The binder covers a surface of the MSP domain-containing protein from Caenorhabditis that consists mostly of β-strands and their neighboring loops, with aromatic and aliphatic side chains lying among charged ones. The starting design is a 63-residue minibinder whose two helices rest on this surface while a short terminal strand pairs with a strand of the target.

Target sequence: MLITSIKDLLNSQINCSSPHHDLVVYPKWIVFYSDVNYKKPCFVKFFIQNRDRFPVVYTIKSKQKLFKIMDSSCGILQPGEKKTFKLYLLAADDWPLGVNDYVHKHLKLAIENLRIPYNIKPENKLESQTIAKNIWKRSITEWPMERMYTKISVMLEKCE

Starting binder: HAEIREKVLREMFEEYDAELERLEKLLAEGKAANPEQVQRAIRKTRREKADVENGKAEIEIVN

This is the structural model for those sequences.
């Protein structure tokens, strides 16, 4: 039976499984550099790509509160699909700690994926995002060992 | 900017080595929840470090 909406998903039994590959990420390292002690915000583009021949749900998470991603950080990638994001670095006045607490530290974006059944075919973008969020939330308890992990590493450097 | 790039590469090598040490310790002490995933992470980390050593690293520098 085809699942096109969150309503269909909630009325269906689905089973998710391990992908064959973690997501392709580019770049693998992002290095921010500031000659104004991070007083100005900036952004960088990165992408993720599903290299498997089946659909996956992805998530992008950052433990550190100095980053923001304006697009949805959870969604579905079709086989081979590539999606580009903007990673925003907030101005330092908006960071929870001082600049010296983050400079030279190994920061990261955690990027995970999970294989989903082929009969999940969301009818529009809103349903796709809603379905993806539901599946990912359920995966914590229903399929905890089936998820794959990769990361983009981030480092802040000082001028001088 | 060559000085900044050299410093960044050194710090990246230090981070790869620290990550490998952490992962290898998890295996040696039997603390890995999924040893196969840890072994895969070790191989991936070694490959990424090798890529940096060979000048093939995927690095984006933002000012």
């Amino acid at each position: 039976m085809l699942i096109t909406s969150i309503k269909d998903l909630l009325n269906s039994q689905i089973n998710c499984s391990s992908p064959h590959h973690d997501l392709v990420v580019y770049p693998k390292w992002i290095v921010f550099y500031s000659d104004v002690n991070y007083k100005k915000p900036c952004f960088v583009k990165f992408f993720i790509q599903n290299r498997d021949r089946f659909p996956v749900v992805y998530t992008i998470k950052s433990k550190q509160k100095l980053f923001k991603i304006m697009d949805s950080s959870c969604g579905i990638l079709q086989p081979g699909e590539k999606k580009t994001f903007k990673l925003y670095l907030l101005a330092a006045d908006d960071w929870p700690l001082g600049v010296n607490d983050y400079v030279h530290k190994h920061l990261k974006l955690a990027i995970e994926n999970l294989r989903i059944p082929y009969n999940i075919k969301p009818e529009n973008k809103l349903e796709s995002q809603t379905i993806a969020k539901n599946i990912w939330k359920r995966s914590i308890t229903e399929w905890p060992m089936e998820r794959m992990y990769t990361k983009i590493s981030v480092m802040l450097e000082k001028c001088e | 900017h060559a000085e900044i790039r050299e410093k960044v590469l050194r710090e990246m090598f230090e981070e790869y080595d620290a990550e490998l040490e952490r992962l290898e310790k998890l295996l040696a002490e039997g603390k890995a929840a999924n040893p196969e995933q840890v072994q895969r992470a070790i191989r991936k980390t070694r490959r990424e470090k090798a890529d940096v050593e060979n000048g093939k690293a995927e690095i984006e520098i933002v000012n």

Every structure and every conclusion about binding here comes from computation, not measurement. Each trial makes one or more swaps in the binder and is compared with the current lead, initially the starting design.

Trial 1 puts asparagine in place of Ile61 and isoleucine in place of Val62, both in the binder's strand. Ile61 grazes the target's Val31, while Val62 pairs with the backbone of the target's Val31 and Tyr33 and rests against its Phe32 and Val44. The variant ranks lower. It has no reliable docking position; asparagine's poor fit to strands or crowding by isoleucine could be responsible.

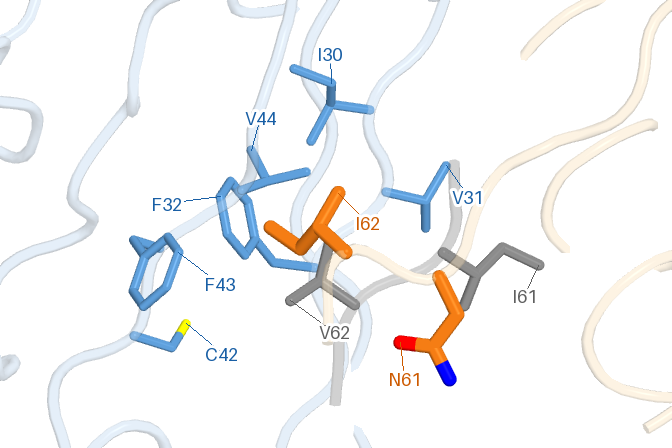
Asn61 and Ile62, laid onto the earlier pose near target Val31, Phe32 and Val44, with old side chains gray, new ones orange and target residues blue. Throughout, dashed lines are the polar contacts of just the one model drawn; some don't hold up in repeat predictions, and the text doesn't count them.

Trial 2 uses glutamate in place of Ile4 and glutamine in place of Met12 in the first helix, where the old residues contact the target's Tyr33 and Trp29, respectively. The pair is predicted to diminish binding. The binder's placement becomes uncertain, plausibly because polar side chains make poorer covers for aromatic rings.

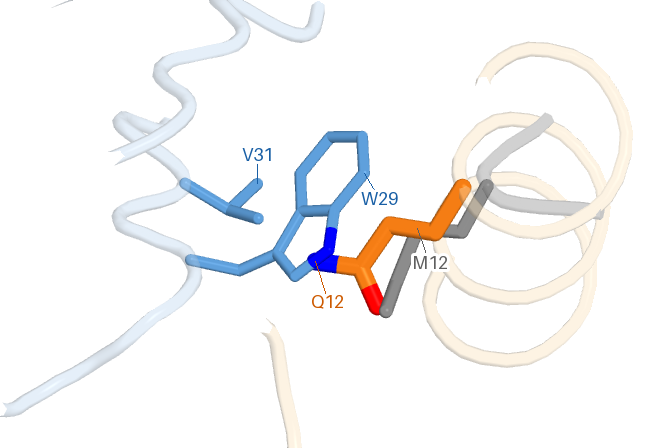
Glutamine in place of Met12, laid onto the earlier pose beside target Trp29 and Val31.

Trial 3 introduces proline in place of Ala33, a loop residue with no lasting target contact, and glutamine in place of Glu58. That strand glutamate lies against the target's Tyr26 and Lys28, pairs with the backbone of Lys28 and Trp29, and forms a salt bridge to Lys28. The modelled interface improves, and this becomes the current lead. Gln58 keeps the packing and pairing, the binder's Glu48 takes up the salt bridge, and Pro33 brushes the target's Met145. A stiffer loop or less crowding of negative charge may explain the gain.

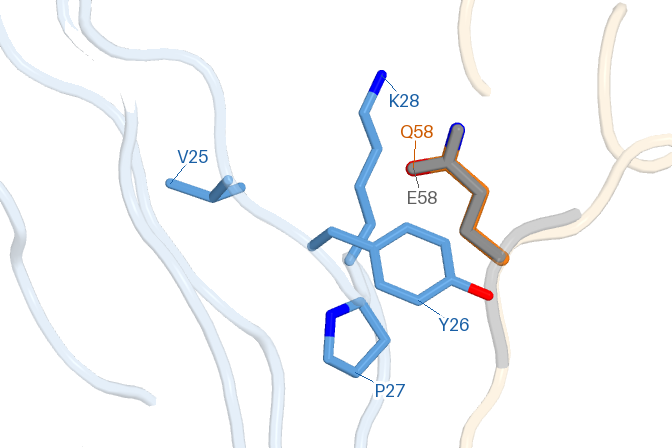
Glutamine in place of Glu58, with target Tyr26, Pro27 and Lys28.

Trial 4 tests leucine in place of Glu11, which touches the target's Met155 near the like-charged Glu157, and isoleucine in place of Val52, a second-helix residue without a regular target partner. Predicted binding is essentially unchanged, so neither is kept. Leu11 meets the target's His104 and Met155, but the binder's Glu15 loses contact with the target's Trp29. Gains and losses may cancel.

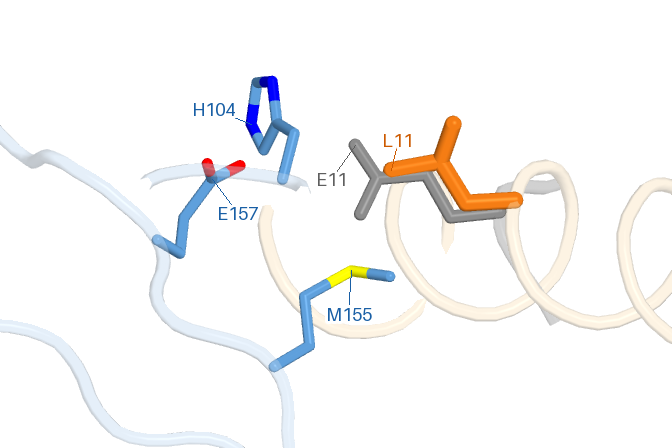
Leucine in place of Glu11, with target His104, Met155 and Glu157.

Trial 5 has serine in place of Glu60, which touches the target's Pro27 and Val44 and pairs with the backbone of its Trp29 and Val31. The design ranks about the same, and the current lead stands. Serine loses Val44 but preserves the rest, suggesting that neither glutamate's length nor its charge is essential here.

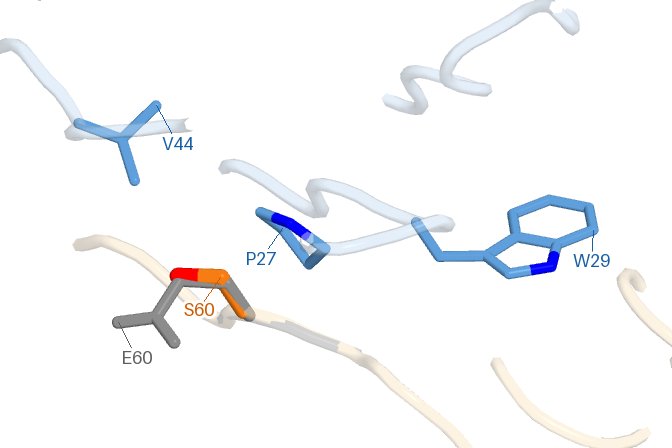
Serine in place of Glu60, with target Pro27, Trp29 and Val44.

Trial 6 places aspartate in place of Asn34 and glutamate in place of Gln37, around the start of the second helix. Asn34 leans on the target's Met145, and Gln37 lightly contacts its Met145 and Arg147. These swaps are predicted to destabilize the complex. No dependable pose emerges. Turning amides into acids removes side-chain hydrogen-bond donors and adds charge, either of which could be costly here.

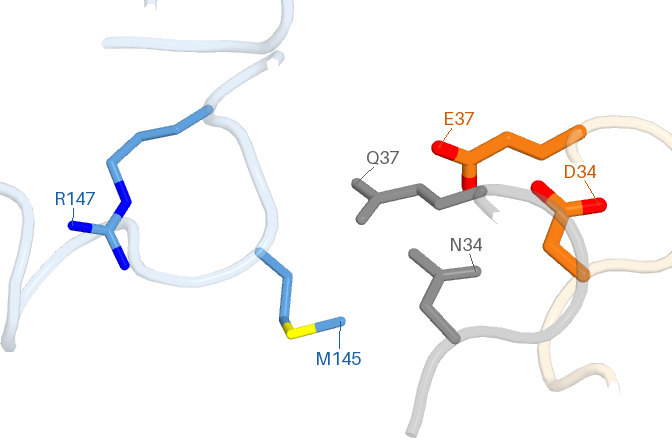
Aspartate in place of Asn34 and glutamate in place of Gln37, with target Met145 and Arg147.

Trial 7 combines serine in place of Glu60 with arginine in place of Glu48, the second-helix residue that forms a salt bridge to the target's Lys28. The variant is predicted to bind more weakly. Its pose is unresolved, but since serine alone made little difference, suspicion falls on Arg48, which would confront the lysine with another positive charge.

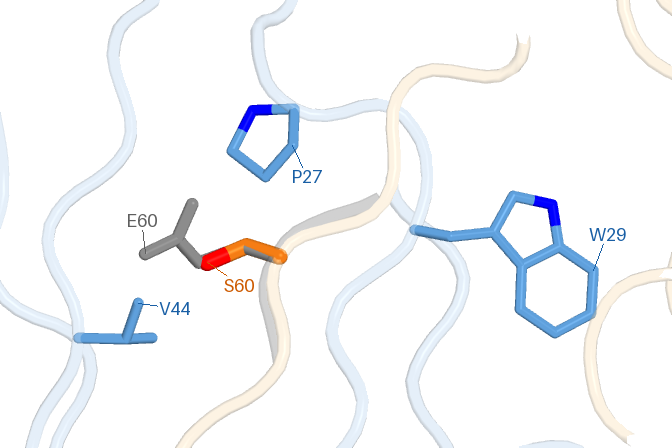
Serine in place of Glu60, shown for this double swap with target Pro27, Trp29 and Val44.

Trial 8 brings glycine in place of Lys44 and aspartate in place of the strand's Glu60. From the second helix, Lys44 forms a salt bridge to the target's Asp22 and a hydrogen bond to its Thr150. The modelled interface deteriorates sharply. The binder cannot be placed with confidence. Glycine cannot make those side-chain bonds and tends to loosen helices, while aspartate suits strands poorly, so both may contribute.

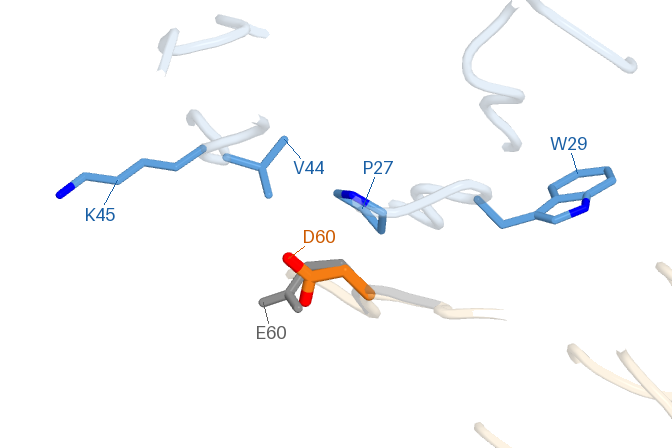
Aspartate in place of Glu60, with target Pro27, Trp29, Val44 and Lys45.

Trial 9 tries glutamate in place of Arg40, a second-helix residue in glancing contact with the target's Met148. The design ranks lower. It yields no trustworthy pose, and so light a contact hardly explains the loss. Repulsion from the target's nearby Asp22 is one possibility.

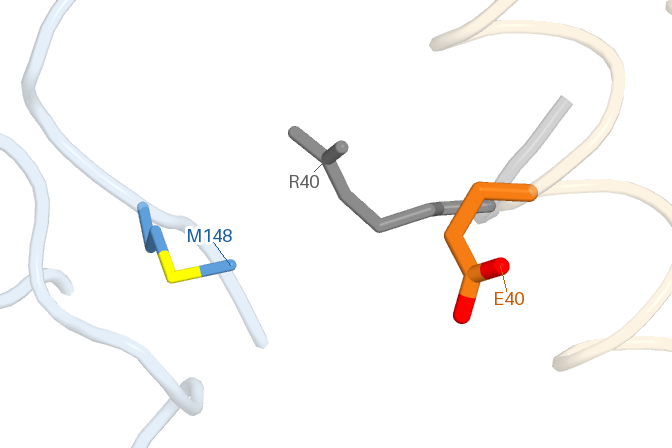
Glutamate in place of Arg40, with target Met148.

Trial 10 sets leucine in place of Ala41, which sits in the second helix without consistently reaching the target. This single swap is predicted to boost binding greatly, and it joins the current lead. Leu41 packs against the target's Tyr149. The binder's Asn34 and Gln37 gain hydrogen bonds to the backbone of the target's Met145 and Arg147, respectively, and Arg40 settles against its Asp22, although the bridge from Glu48 to target Lys28 lapses. Leucine probably fills a gap beside the ring and seats the whole helix more firmly.

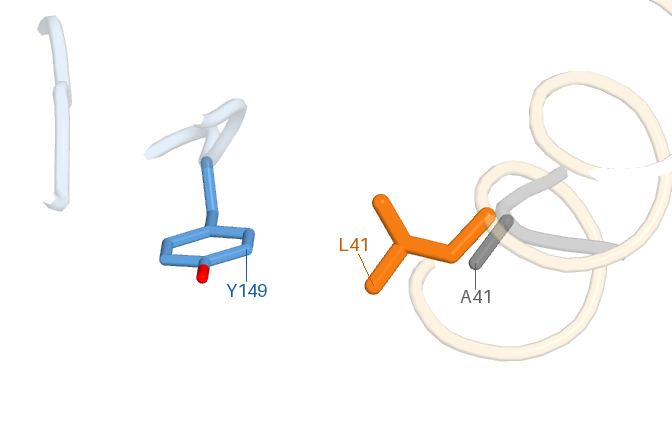
Leucine in place of Ala41, with target Tyr149.

Trial 11 pairs phenylalanine in place of Tyr16 with histidine in place of Arg40. Tyr16, in the first helix, touches and hydrogen-bonds to the target's Trp29; Arg40 now forms a salt bridge to the target's Asp22 and bonds to the backbone of its Tyr149. The variant ranks far lower. No clear docking arrangement remains. Phenylalanine lacks the hydroxyl, and histidine is shorter than arginine and mostly uncharged, so polar links may fail on both helices.

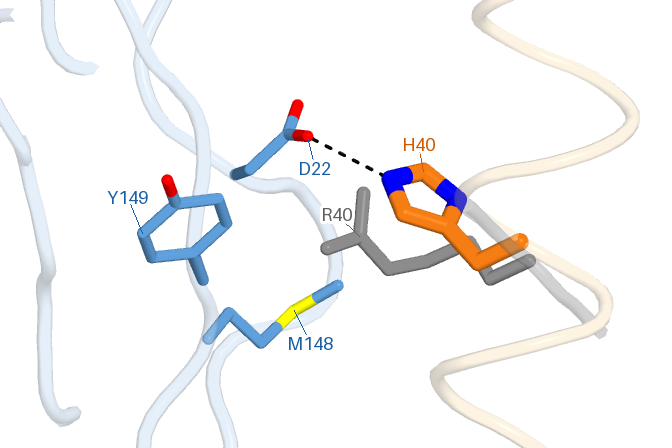
Histidine in place of Arg40, with target Asp22, Met148 and Tyr149.

Trial 12 puts valine in place of Lys7, whose charge pairs with the target's Glu157 and Glu160, and aspartate in place of the strand's Glu60. Together they are predicted to destabilize the complex severely. Val7 only skims Glu157, while Asp60 keeps the strand pairing but loses the target's Val44. The missing salt bridges are a likely cause, though aspartate has now appeared in two large setbacks and may share the blame.

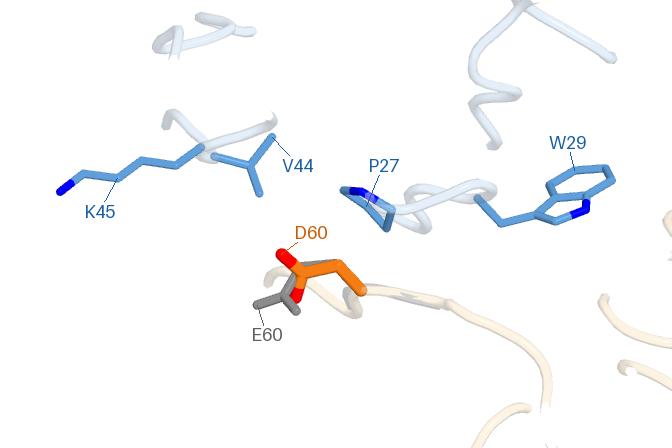
Aspartate in place of Glu60, shown for this variant with target Pro27, Trp29, Val44 and Lys45.

Trial 13 uses leucine in place of Met12 and histidine in place of Glu15. Both old residues contact the target's Trp29, and Glu15 also hydrogen-bonds to its His106. The modelled interface deteriorates. Leu12 reaches Trp29 and the target's Met155, and His15 retains the His106 bond, but neither His15 nor the binder's Tyr16 packs against Trp29. The hydrogen bonds from Asn34 and Gln37 to the target's backbone also vanish, hinting that the binder has shifted.

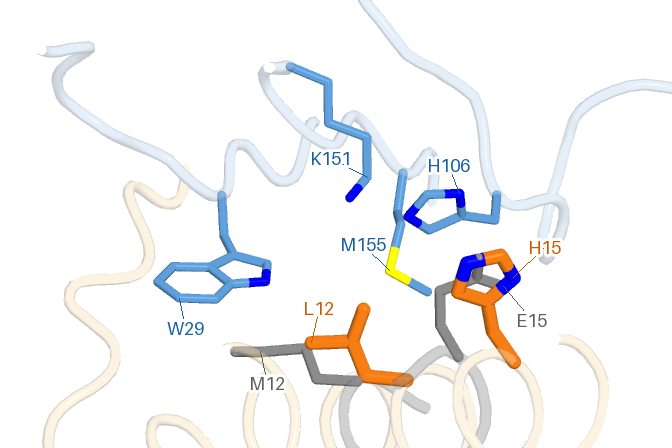
Leucine in place of Met12 and histidine in place of Glu15, with target Trp29, His106 and Met155.

Trial 14 tests valine in place of Ile4, which rests on the target's Tyr33, and threonine in place of the binder's Pro33, at the fringe of the target's Met145. The result is predicted to bind more weakly. Val4 has no persistent contact, although the binder's Ile61 now reaches the tyrosine, and Thr33 still grazes Met145. Valine may be too short, or the loop may miss proline's rigidity.

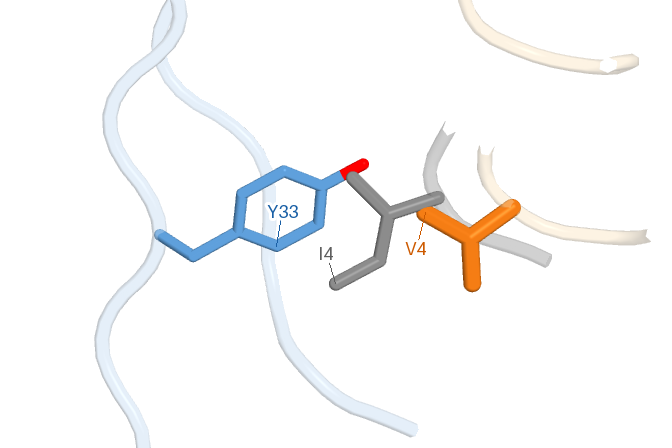
Valine in place of Ile4, with target Tyr33.

Trial 15 introduces tryptophan in place of Glu19, a first-helix residue that forms a salt bridge to the target's Lys151, and tryptophan in place of Val62, which sits against the target's Phe32 and Val44. These swaps are predicted to diminish binding drastically. The pose is left in doubt. Besides the loss of glutamate's charge, a bulky ring at position 62 could pry the paired strands apart.

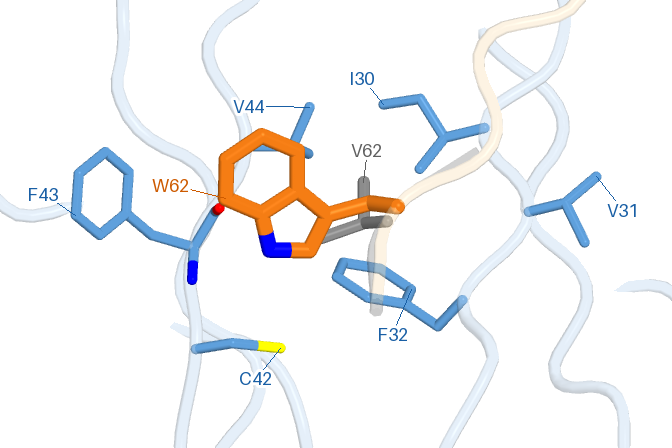
Tryptophan in place of Val62, with target Val31, Phe32 and Val44.

Trial 16 has leucine in place of Ile4, beside the target's Tyr33, and proline in place of Glu36, which makes no sustained target contact near the start of the second helix. The combination is predicted to stabilize the complex and becomes the current lead. Leu4 touches both Tyr33 and the target's Glu157, while Pro36 stays clear of the target. Gln37 gains a hydrogen bond to the backbone of target Tyr149, and Glu48 regains its bridge to target Lys28. Leucine's shape may fit better, or proline may steady the helix's first turn; the trial cannot separate them.

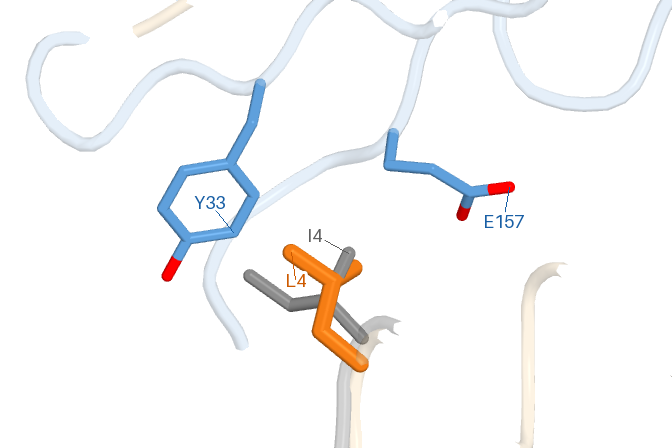
Leucine in place of Ile4, with target Tyr33 and Glu157.

Trial 17 tries methionine in place of Glu19, the salt-bridge partner of the target's Lys151. The design ranks lower. Met19 lies against the lysine, and Gln37 loses its bond to the backbone of target Tyr149. Nonpolar contact apparently does not repay the lost charge pair.

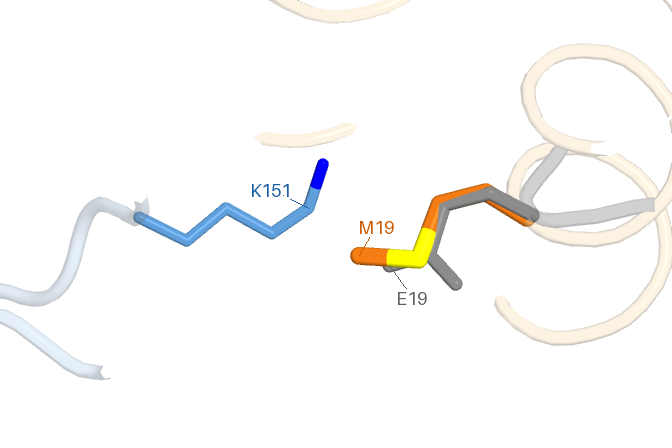
Methionine in place of Glu19, with target Lys151.

Trial 18 sets tyrosine in place of Lys7, which forms a salt bridge to the target's Glu157. Weaker binding is predicted. Tyr7 packs against that glutamate without offsetting its charge, and the bridges from Glu19 to target Lys151 and from Glu48 to target Lys28 disappear too. As with valine earlier, the result suggests that positive charge matters here.

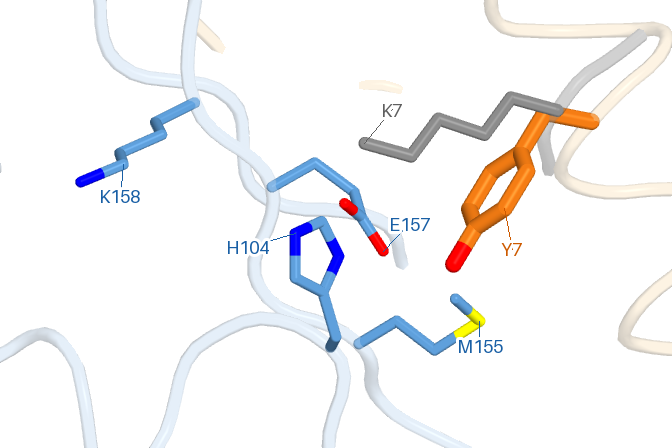
Tyrosine in place of Lys7, with target His104, Met155 and Glu157.

Trial 19 combines serine in place of Asp17, a first-helix residue with no stable target contact, and arginine in place of Lys44, which bonds to the target's Asp22 and Thr150 near the like-charged Arg51. The modelled interface deteriorates. Ser17 makes no lasting contact either. Arg44 keeps the Asp22 bridge but trades the Thr150 hydrogen bond for one to the backbone of target Tyr149, which Gln37 now loses. The larger arginine may disturb its neighbors, although an effect of serine on the helix cannot be excluded.

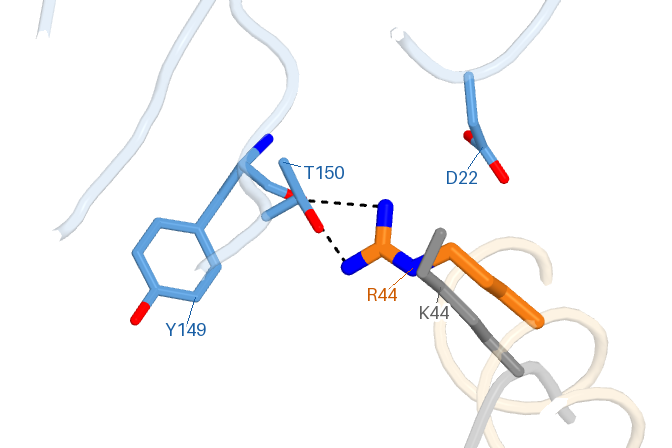
Arginine in place of Lys44, with target Asp22, Tyr149 and Thr150.

The best design overall is that of trial 16, which carries Leu4, Pro33, Pro36, Leu41 and Gln58. It ranks far higher than the start, and its interface is predicted with confidence.

Final binder: HAELREKVLREMFEEYDAELERLEKLLAEGKAPNPPQVQRLIRKTRREKADVENGKAQIEIVN

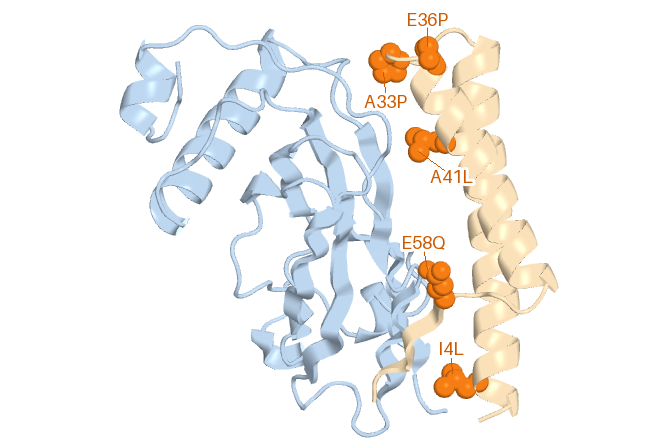
The whole final complex, with the target pale blue, the binder pale orange and side chains that differ from the start as orange spheres.

For this target, the predictions favor a paired strand flanked by well-fitted nonpolar contacts. Binder positions 58, 60 and 62 bond to the target's backbone between Lys28 and Tyr33, with a compact valine at 62 and either glutamate or serine at 60. The target's aromatic rings each have partners in the best design: Leu4 at Tyr33; Met12, Glu15, Tyr16 and Ile59 at Trp29; and Leu41 at Tyr149, the clearest gain from a single swap.

The predictions also favor complementary charges: binder Lys7 opposite target Glu157, Glu19 opposite Lys151, Arg40 and Lys44 opposite Asp22, and Glu48 opposite Lys28. The binder's amides at 34 and 37 suit the target's backbone from Met145 to Tyr149. The swaps to avoid are those that neutralize position 7 or 19 or reverse the charge at 40 or 48. Polar residues at 4 and 12, acids at 34 and 37, aspartate at 60 and a bulky ring at 62 also look unfavorable, though that evidence comes only from combined swaps.